# Fitting a nanobody to a SiaC family domain

The site on this target, a SiaC family regulatory phosphoprotein domain-containing protein from Bacteroidota, mixes acidic, basic and hydrophobic side chains. A binder must cover the nonpolar patches while compensating any charges it removes from water.

Target sequence: MSIEIIQPGSNNIPRITYDQDEDVLSITGRSIAERPEIIYAPLEEWIRAHLNRFTALRLVIFLEYINSGSSKALRDVLRMISGYRAPRYRIRITWLYEEDDEAMHELGEHYRDAAGVNMDVQMVL

Starting nanobody sequence: EVQLVESGGGLVQPGGSLRLSCAASGFISEYAWMYWVRQAPGKGLEWVSEIMQAFGLIKYPQSVRGRFTISRDNAKNTLYLQMNSLRPEDTAVYYCAKERAGLPPDDDVEGFDVRGQGTLVTVSS

Co-folded model of the target and the binder:
């Protein structure tokens, strides 16, 4: 299997997986945990270690819901990634939202602006 | 290592249609970013469609939006490009490509792993 499970996910906790063959890190599901640092601090450490070794990462974020604490934590992760500016880094971030989910669409646009990260905000068909 | 073989090109009048095929020799992950790119005579490579199957991610540049449609048939390991309302400026050699993943920092190769001979599309009266 080429899929590493970083966070298995639950009704309140996002699923985080890494496809080793395609170099794709995915965050999916619902992110409404009361203590988001349990999820996002290990994620930040994982991304930092990965970029220090491989200088490349493709990140896909596809969340149905996110609470305010998790929203702040995720923004901080994106801001950390935005600091990898040297030309050797090849980082692609995609924020996905479902048709008619204007709240998640607007949130993705907000993160792109607030974190200063080059991120594609794209509707899933 | 998967081989990609393009076919379906030919001579067509402006306003006509063609469907290009890209046969893969083996399995391609749903997490792979797959592309159609083209090279007009004397010009560089231009992407004309993008698909990442796992999340239904499909993109087109404005030059072809509404006219071209990318799709995958996973059972046949085949990528397609349906081209409608063809124009003389669509004349090019068309290639399918898988985006490179996990490349080392000092790799000078472009982001598209073009390996096939391509298929020529000529749009002319």
């Amino acid at each position: 299997m080429s899929i590493e499970i970083i966070q298995p996910g639950s009704n309140n906790i996002p699923r985080i997986t890494y496809d080793q063959d395609e170099d794709v890190l995915s965050i999916t599901g619902r992110s409404i945990a009361e203590r988001p640092e349990i999820i996002y601090a290990p994620l930040e450490e994982w991304i930092r270690a990965h970029l220090n070794r491989f200088t490349a990462l493709r990140l896909v974020i596809f969340l149905e819901y996110i609470n305010s604490g998790s929203s702040k934590a995720l923004r901080d992760v994106l801001r950390m990634i935005s600091g990898y500016r040297a030309p050797r880094y090849r980082i692609r971030i995609t924020w996905l939202y479902e048709e008619d989910d204007e709240a998640m669409h607007e949130l993705g646009e907000h993160y792109r602006d607030a974190a200063g990260v080059n991120m594609d905000v794209q509707m899933v068909l | 290592e998967v081989q990609l073989v393009e076919s379906g090109g030919g001579l067509v009048q402006p306003g006509g249609s063609l469907r290009l095929s890209c046969a893969a020799s083996g399995f391609i992950s749903e997490y792979a970013w797959m592309y159609w790119v083209r090279q007009a005579p004397g010009k560089g490579l231009e992407w004309v469609s993008e698909i990442m199957q796992a999340f239904g991610l499909i993109k087109y540049p404005q030059s072809v939006r509404g006219r071209f449609t990318i799709s995958r048939d996973n059972a046949k390991n085949t990528l397609y490009l349906q081209m409608n309302s063809l124009r003389p400026e669509d004349t090019a050699v068309y290639y399918c490509a898988k985006e490179r993943a996990g490349l080392p920092p000092d790799d000078d190769v472009e982001g598209f792993d073009v390996r096939g001979q391509g298929t020529l599309v000529t749009v002319s009266s």

All structures and outcomes here are computed predictions, untested by experiment. Numbering runs sequentially along each chain rather than following an antibody scheme. Each step mutates the reference, the best binder so far, and its mutations carry forward only if the variant ranks higher.

## Step 1

Problem: What follows from Y to R at position 31 and P to V at position 105?

Solution: Predicted affinity rises, giving a new reference. Y31 lay against target I3, D19 and E22; R31 touches target M1 and I3 and forms a salt bridge with D19. Unlike the proline, V105 packs along target N52 to T55, with a backbone hydrogen bond to R53.

The pose shifts: binder G102 and L103 gain backbone hydrogen bonds, while binder W33 and E50 lose contact with target R92. Better anchoring of CDR3 may explain the gain, but neither mutation is tested alone.

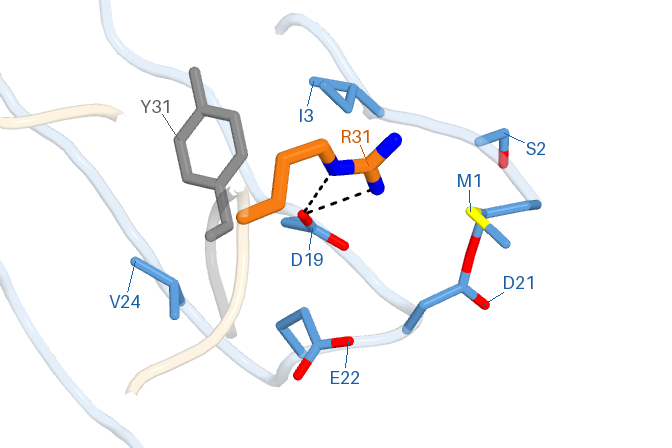
Y to R at position 31, with the old side chain gray, the new one orange, and target residues including M1, I3 and D19 blue. Here and below, any dashes link polar atoms that lie close in one sampled model; the text follows the consensus of the predictions, so the two can differ.

## Step 2

Problem: How do A to K at position 32 and K to N at position 59 fare?

Solution: The variant ranks far lower and has no reliable pose. In the reference, A32 touches target E22, and K59 pairs with target D120. Short, neutral asparagine cannot keep that salt bridge, and K32 may crowd the interface.

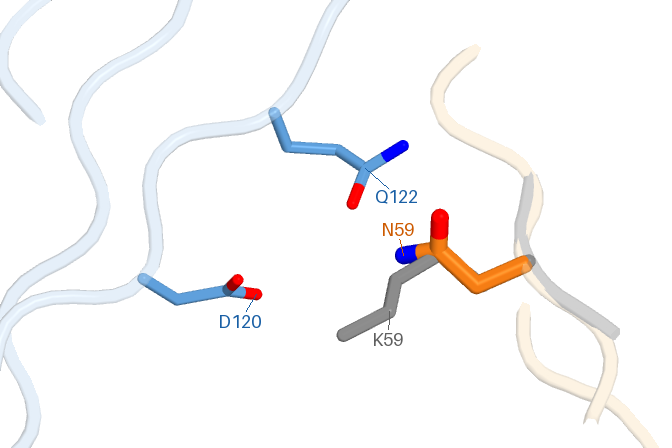
K to N at position 59, overlaid on the reference pose beside target D120 and Q122.

## Step 3

Problem: What about F to W at position 27 with K to H at position 59?

Solution: Predicted affinity falls sharply, and the pose is uncertain. Binder F27 only grazes target E22, so suspicion falls on the mostly neutral histidine, a poor substitute for lysine opposite target D120.

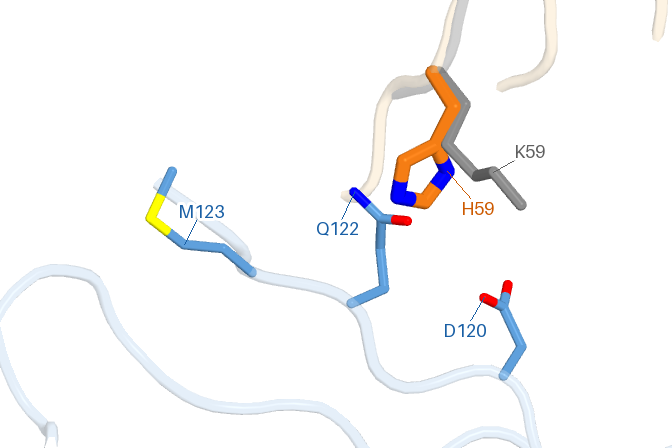
K to H at position 59, on the reference pose near target D120, Q122 and M123.

## Step 4

Problem: What comes of F to G at position 55 and R to K at position 100?

Solution: The design ranks much lower, with no dependable placement. Binder F55 covers target V60 and L96, whereas R100 hardly reaches target R90. Uncovering that hydrophobic patch is the likelier cost.

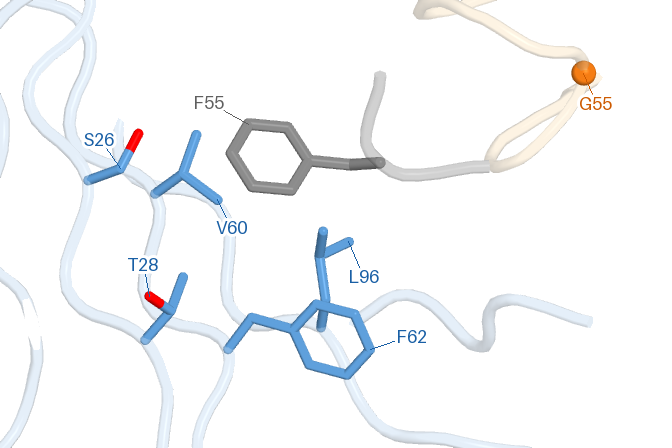
F to G at position 55, on the reference pose near target V60, F62 and L96.

## Step 5

Problem: How does the binder respond to L to H at position 57 and K to E at position 98?

Solution: Predicted affinity falls steeply, and no clear pose emerges. Binder L57 rests on target Q122, and K98 pairs with target E22. Reversing that charge probably turns attraction into repulsion, though the histidine may also contribute.

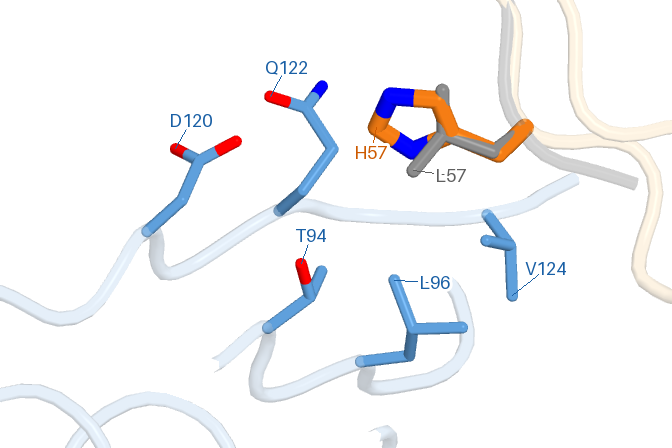
L to H at position 57, on the reference pose near target T94, L96 and Q122.

## Step 6

Problem: What results from Y to T at position 35, L to P at position 103 and P to M at position 104?

Solution: This combination ranks far lower, its pose unresolved. Binder Y35 hydrogen-bonds to target R58, the L103 backbone bonds to target T55, and P104 only brushes the surface. Threonine may be too short, and proline, lacking an amide hydrogen, may disrupt the backbone pairing.

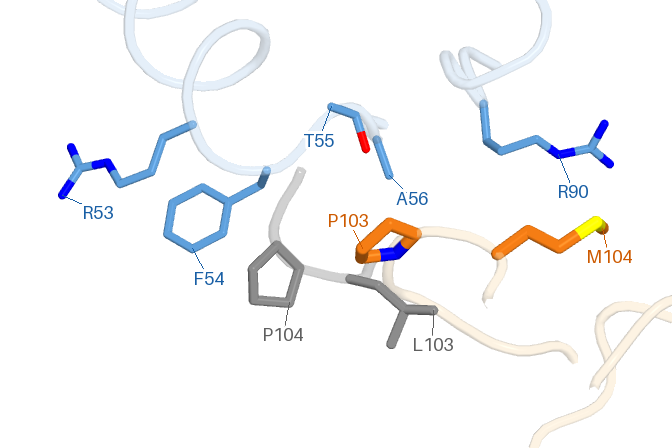
L to P at position 103 and P to M at position 104, near target R53, F54 and T55.

## Step 7

Problem: Where do R to D at position 31, G to Y at position 56 and F to E at position 112 lead?

Solution: The variant ranks higher and becomes the reference. D31 packs against target D19, E22 and V24, trading a salt bridge for a nearby like charge. Y56 grazes target L125 instead of V124, and position 112 loses its faint contact with target R90.

These local changes do not explain the gain. It may arise elsewhere, as binder W33 and E50 regain target R92 and binder S29 hydrogen-bonds to target D19.

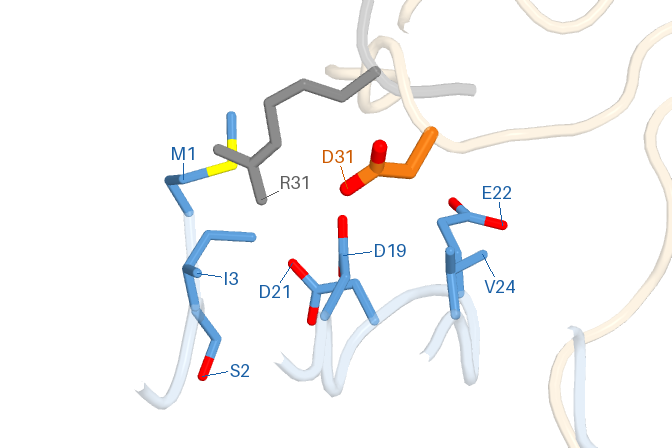
R to D at position 31, near target D19, E22 and V24.

## Step 8

Problem: What is the effect of W to I at position 33 with P to M at position 104?

Solution: There is a large fall in predicted affinity, with no trustworthy pose. Binder W33 lies against target V24, R58 and R92, and P104 against target F54. Isoleucine lacks the aromatic face that suits arginines, while methionine may loosen the loop.

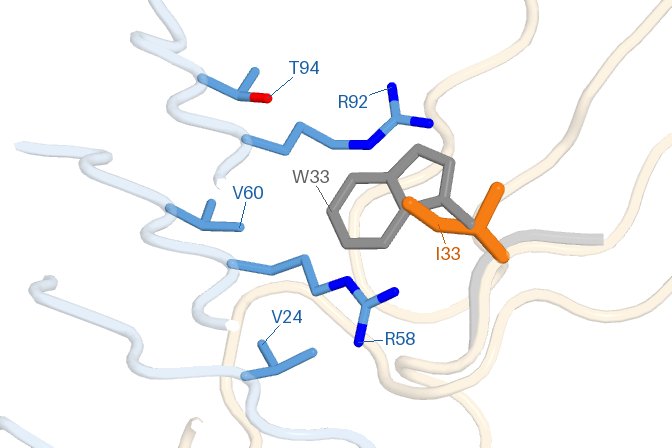
W to I at position 33, on the reference pose near target V24, R58 and R92.

## Step 9

Problem: How do E to Y at position 99 and G to Y at position 102 fare?

Solution: They rank far lower, and the binder cannot be placed reliably. Binder E99 bridges target R58 and R92, while the G102 backbone bonds to target D23. Removing the acid between two arginines plausibly costs much, though Y102 may share the blame.

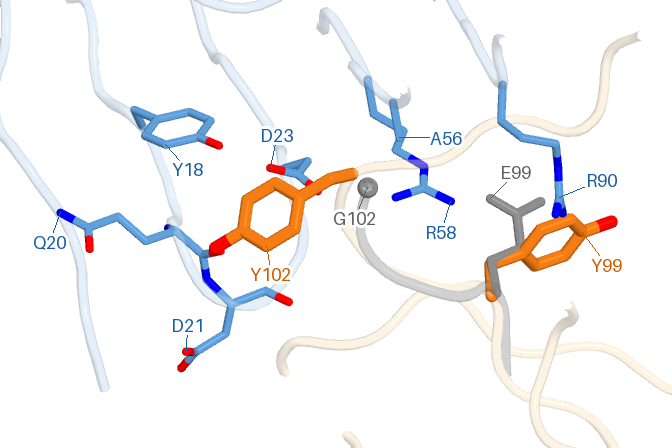
E to Y at position 99 and G to Y at position 102, on the reference pose near target D23, R58 and R90.

## Step 10

Problem: What follows from W to Q at position 33, E to W at position 50 and P to W at position 104?

Solution: Predicted affinity falls heavily, leaving the pose in doubt. Target R92 stands to lose both the packing of binder W33 and the charge of binder E50. Tryptophan may also fit poorly where P104 meets target F54.

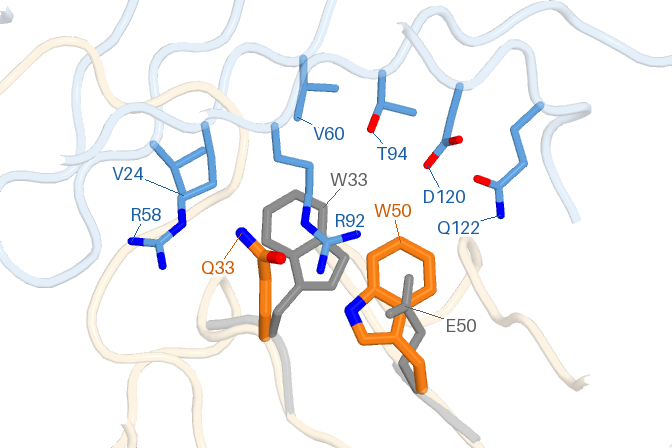
W to Q at position 33 and E to W at position 50, on the reference pose near target R58, R92 and D120.

## Step 11

Problem: What about D to S at position 31, L to D at position 103 and D to R at position 113?

Solution: The design ranks lower. S31 replaces a like-charge contact with a hydrogen bond to target D19, and D103 keeps the backbone bonds to target T55. However, R113 loses the salt bridge to target R90, and binder E99 switches from target R92 to R90. Poorer pairing of these arginines may outweigh any benefit from serine.

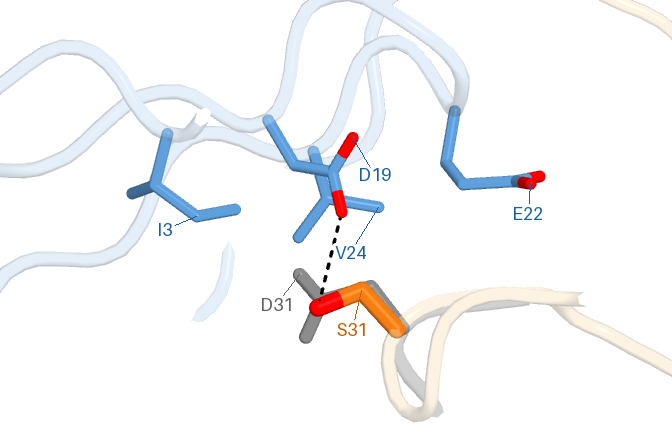
D to S at position 31, near target I3, D19, E22 and V24.

## Step 12

Problem: What comes of K to H at position 98, G to D at position 102 and L to P at position 103?

Solution: It ranks far lower than the reference, without a credible pose. The mutations threaten the K98 salt bridge to target E22 and the L103 backbone bonds to target T55. They also put an acid where G102 meets target D23, inviting repulsion.

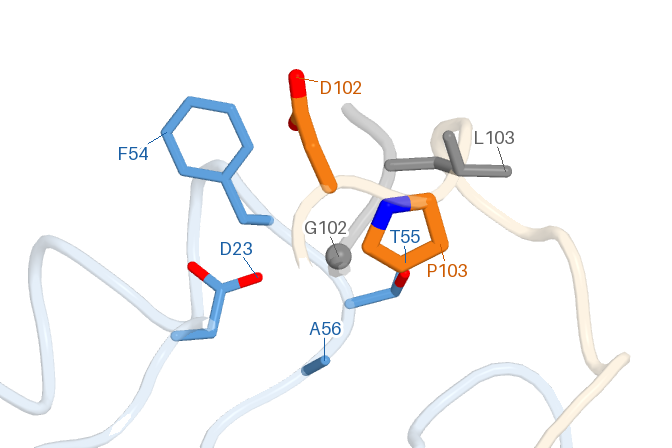
G to D at position 102 and L to P at position 103, on the reference pose near target D23 and T55.

## Step 13

Problem: Where do S to P at position 29, L to V at position 57 and G to K at position 102 lead?

Solution: Predicted affinity falls a long way. K102 keeps the backbone bond to target D23 and adds contacts with target Q20 and F54. But P29 loses target D19 and E22, and the shorter V57 retains target L96 while losing T94 and Q122. These losses may outweigh the lysine's additions.

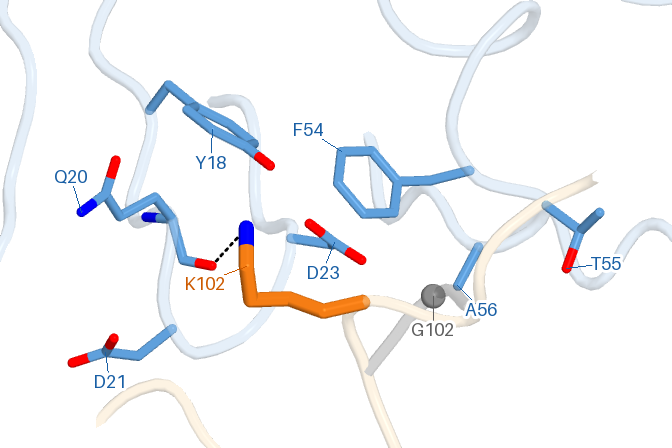
G to K at position 102, near target Q20, D23 and F54.

## Step 14

Problem: How does the binder respond to F to Y at position 27 and G to F at position 102?

Solution: It ranks much lower, with no settled pose. Binder F27 has no steady contact, while G102 bonds to target D23. A rigid, nonpolar ring may suit that acidic neighborhood poorly, although an indirect effect of Y27 remains possible.

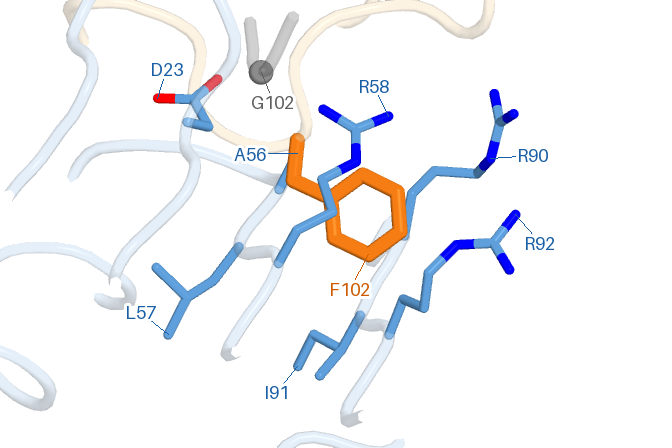
G to F at position 102, on the reference pose with target D23, A56 and R58.

## Step 15

Problem: What results from F to V at position 27, S to T at position 29 and R to Q at position 100?

Solution: Predicted affinity falls sharply, and placement is unreliable. Binder S29 hydrogen-bonds to target D19, while R100 touches target R90 and bonds through its backbone to target R58. Both bonds could survive these mutations, so the contacts offer no clear explanation. Losing F27 might reshape CDR1.

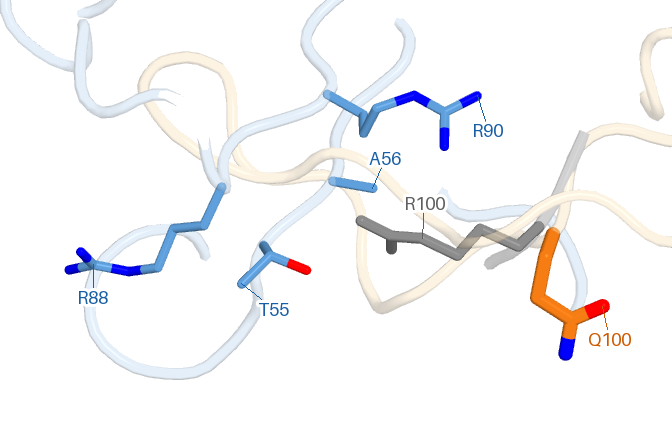
R to Q at position 100, on the reference pose near target T55, R88 and R90.

## Step 16

Problem: How do D to Y at position 31 and G to R at position 102 fare?

Solution: The pair ranks higher and is carried forward. Y31 removes the like charge beside target D19 and adds packing against target I3. R102 keeps the backbone bond to target D23 and adds a salt bridge to it, along with hydrogen bonds to target Y18 and the Q20 backbone and packing against target F54.

Arginine's flexible stem and branched, charged tip seem well suited here, though the two mutations cannot be credited separately. Binder S29 loses its bond to target D19, so that bond appears dispensable.

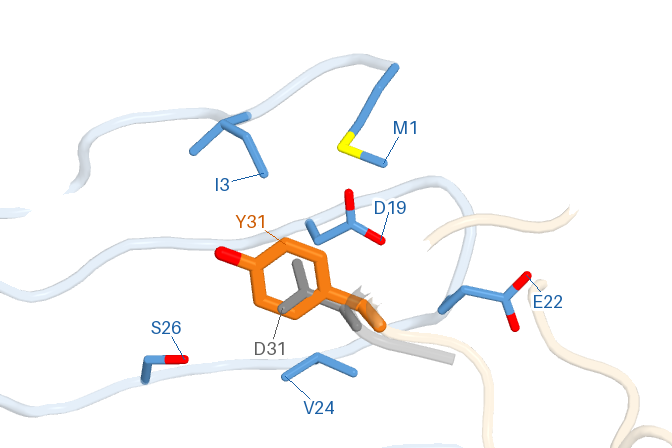
D to Y at position 31, near target I3, D19, E22 and V24.

## Step 17

Problem: What is the effect of K to Y at position 59 with K to H at position 98?

Solution: The variant ranks far lower and lacks a convincing pose. Binder K59 and K98 pair with target D120 and E22, respectively, and largely uncharged rings probably sustain neither salt bridge.

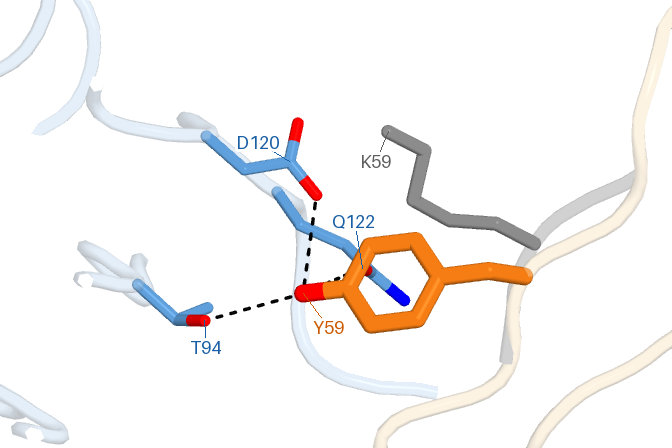
K to Y at position 59, near target T94, D120 and Q122.

## What this target wants from a binder

The best design comes from step 16 and ranks far higher than the start, with a confidently predicted interface. It carries Y56, R102, V105 and E112, with position 31 back at tyrosine.

Final sequence: EVQLVESGGGLVQPGGSLRLSCAASGFISEYAWMYWVRQAPGKGLEWVSEIMQAFYLIKYPQSVRGRFTISRDNAKNTLYLQMNSLRPEDTAVYYCAKERARLPVDDDVEGEDVRGQGTLVTVSS

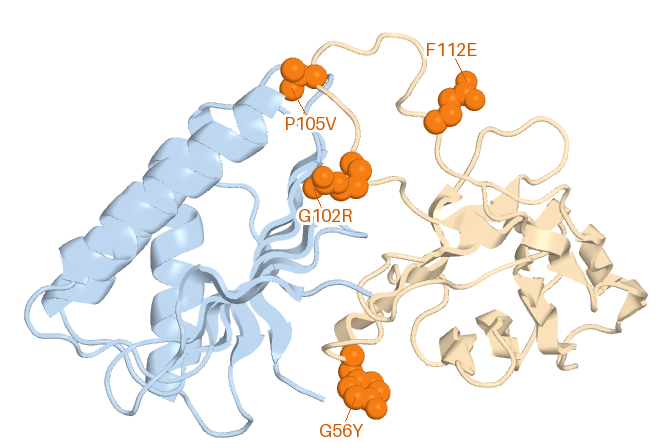
The final complex, with the target pale blue, the binder pale orange and side chains that differ from the start as orange spheres.

Because every step combines mutations, preferences at single positions are inferences. The predictions favor matching charges locally: binder K59, K98 and R102 face target D120, E22 and D23, while binder acids E50, E99 and D113 meet the target's cluster of R58, R90 and R92.

They also favor aromatic packing from binder Y31 and W33, and hydrophobic cover from binder F55 and L57 around target L96. In CDR3, L103 and V105 supply backbone pairing with target T55 and R53.

The changes to avoid, by these predictions, are neutralizing or reversing paired charges, shrinking the side chains at binder positions 33, 55 and 57, placing an acid or aromatic ring at 102, and putting proline at 103 or 105.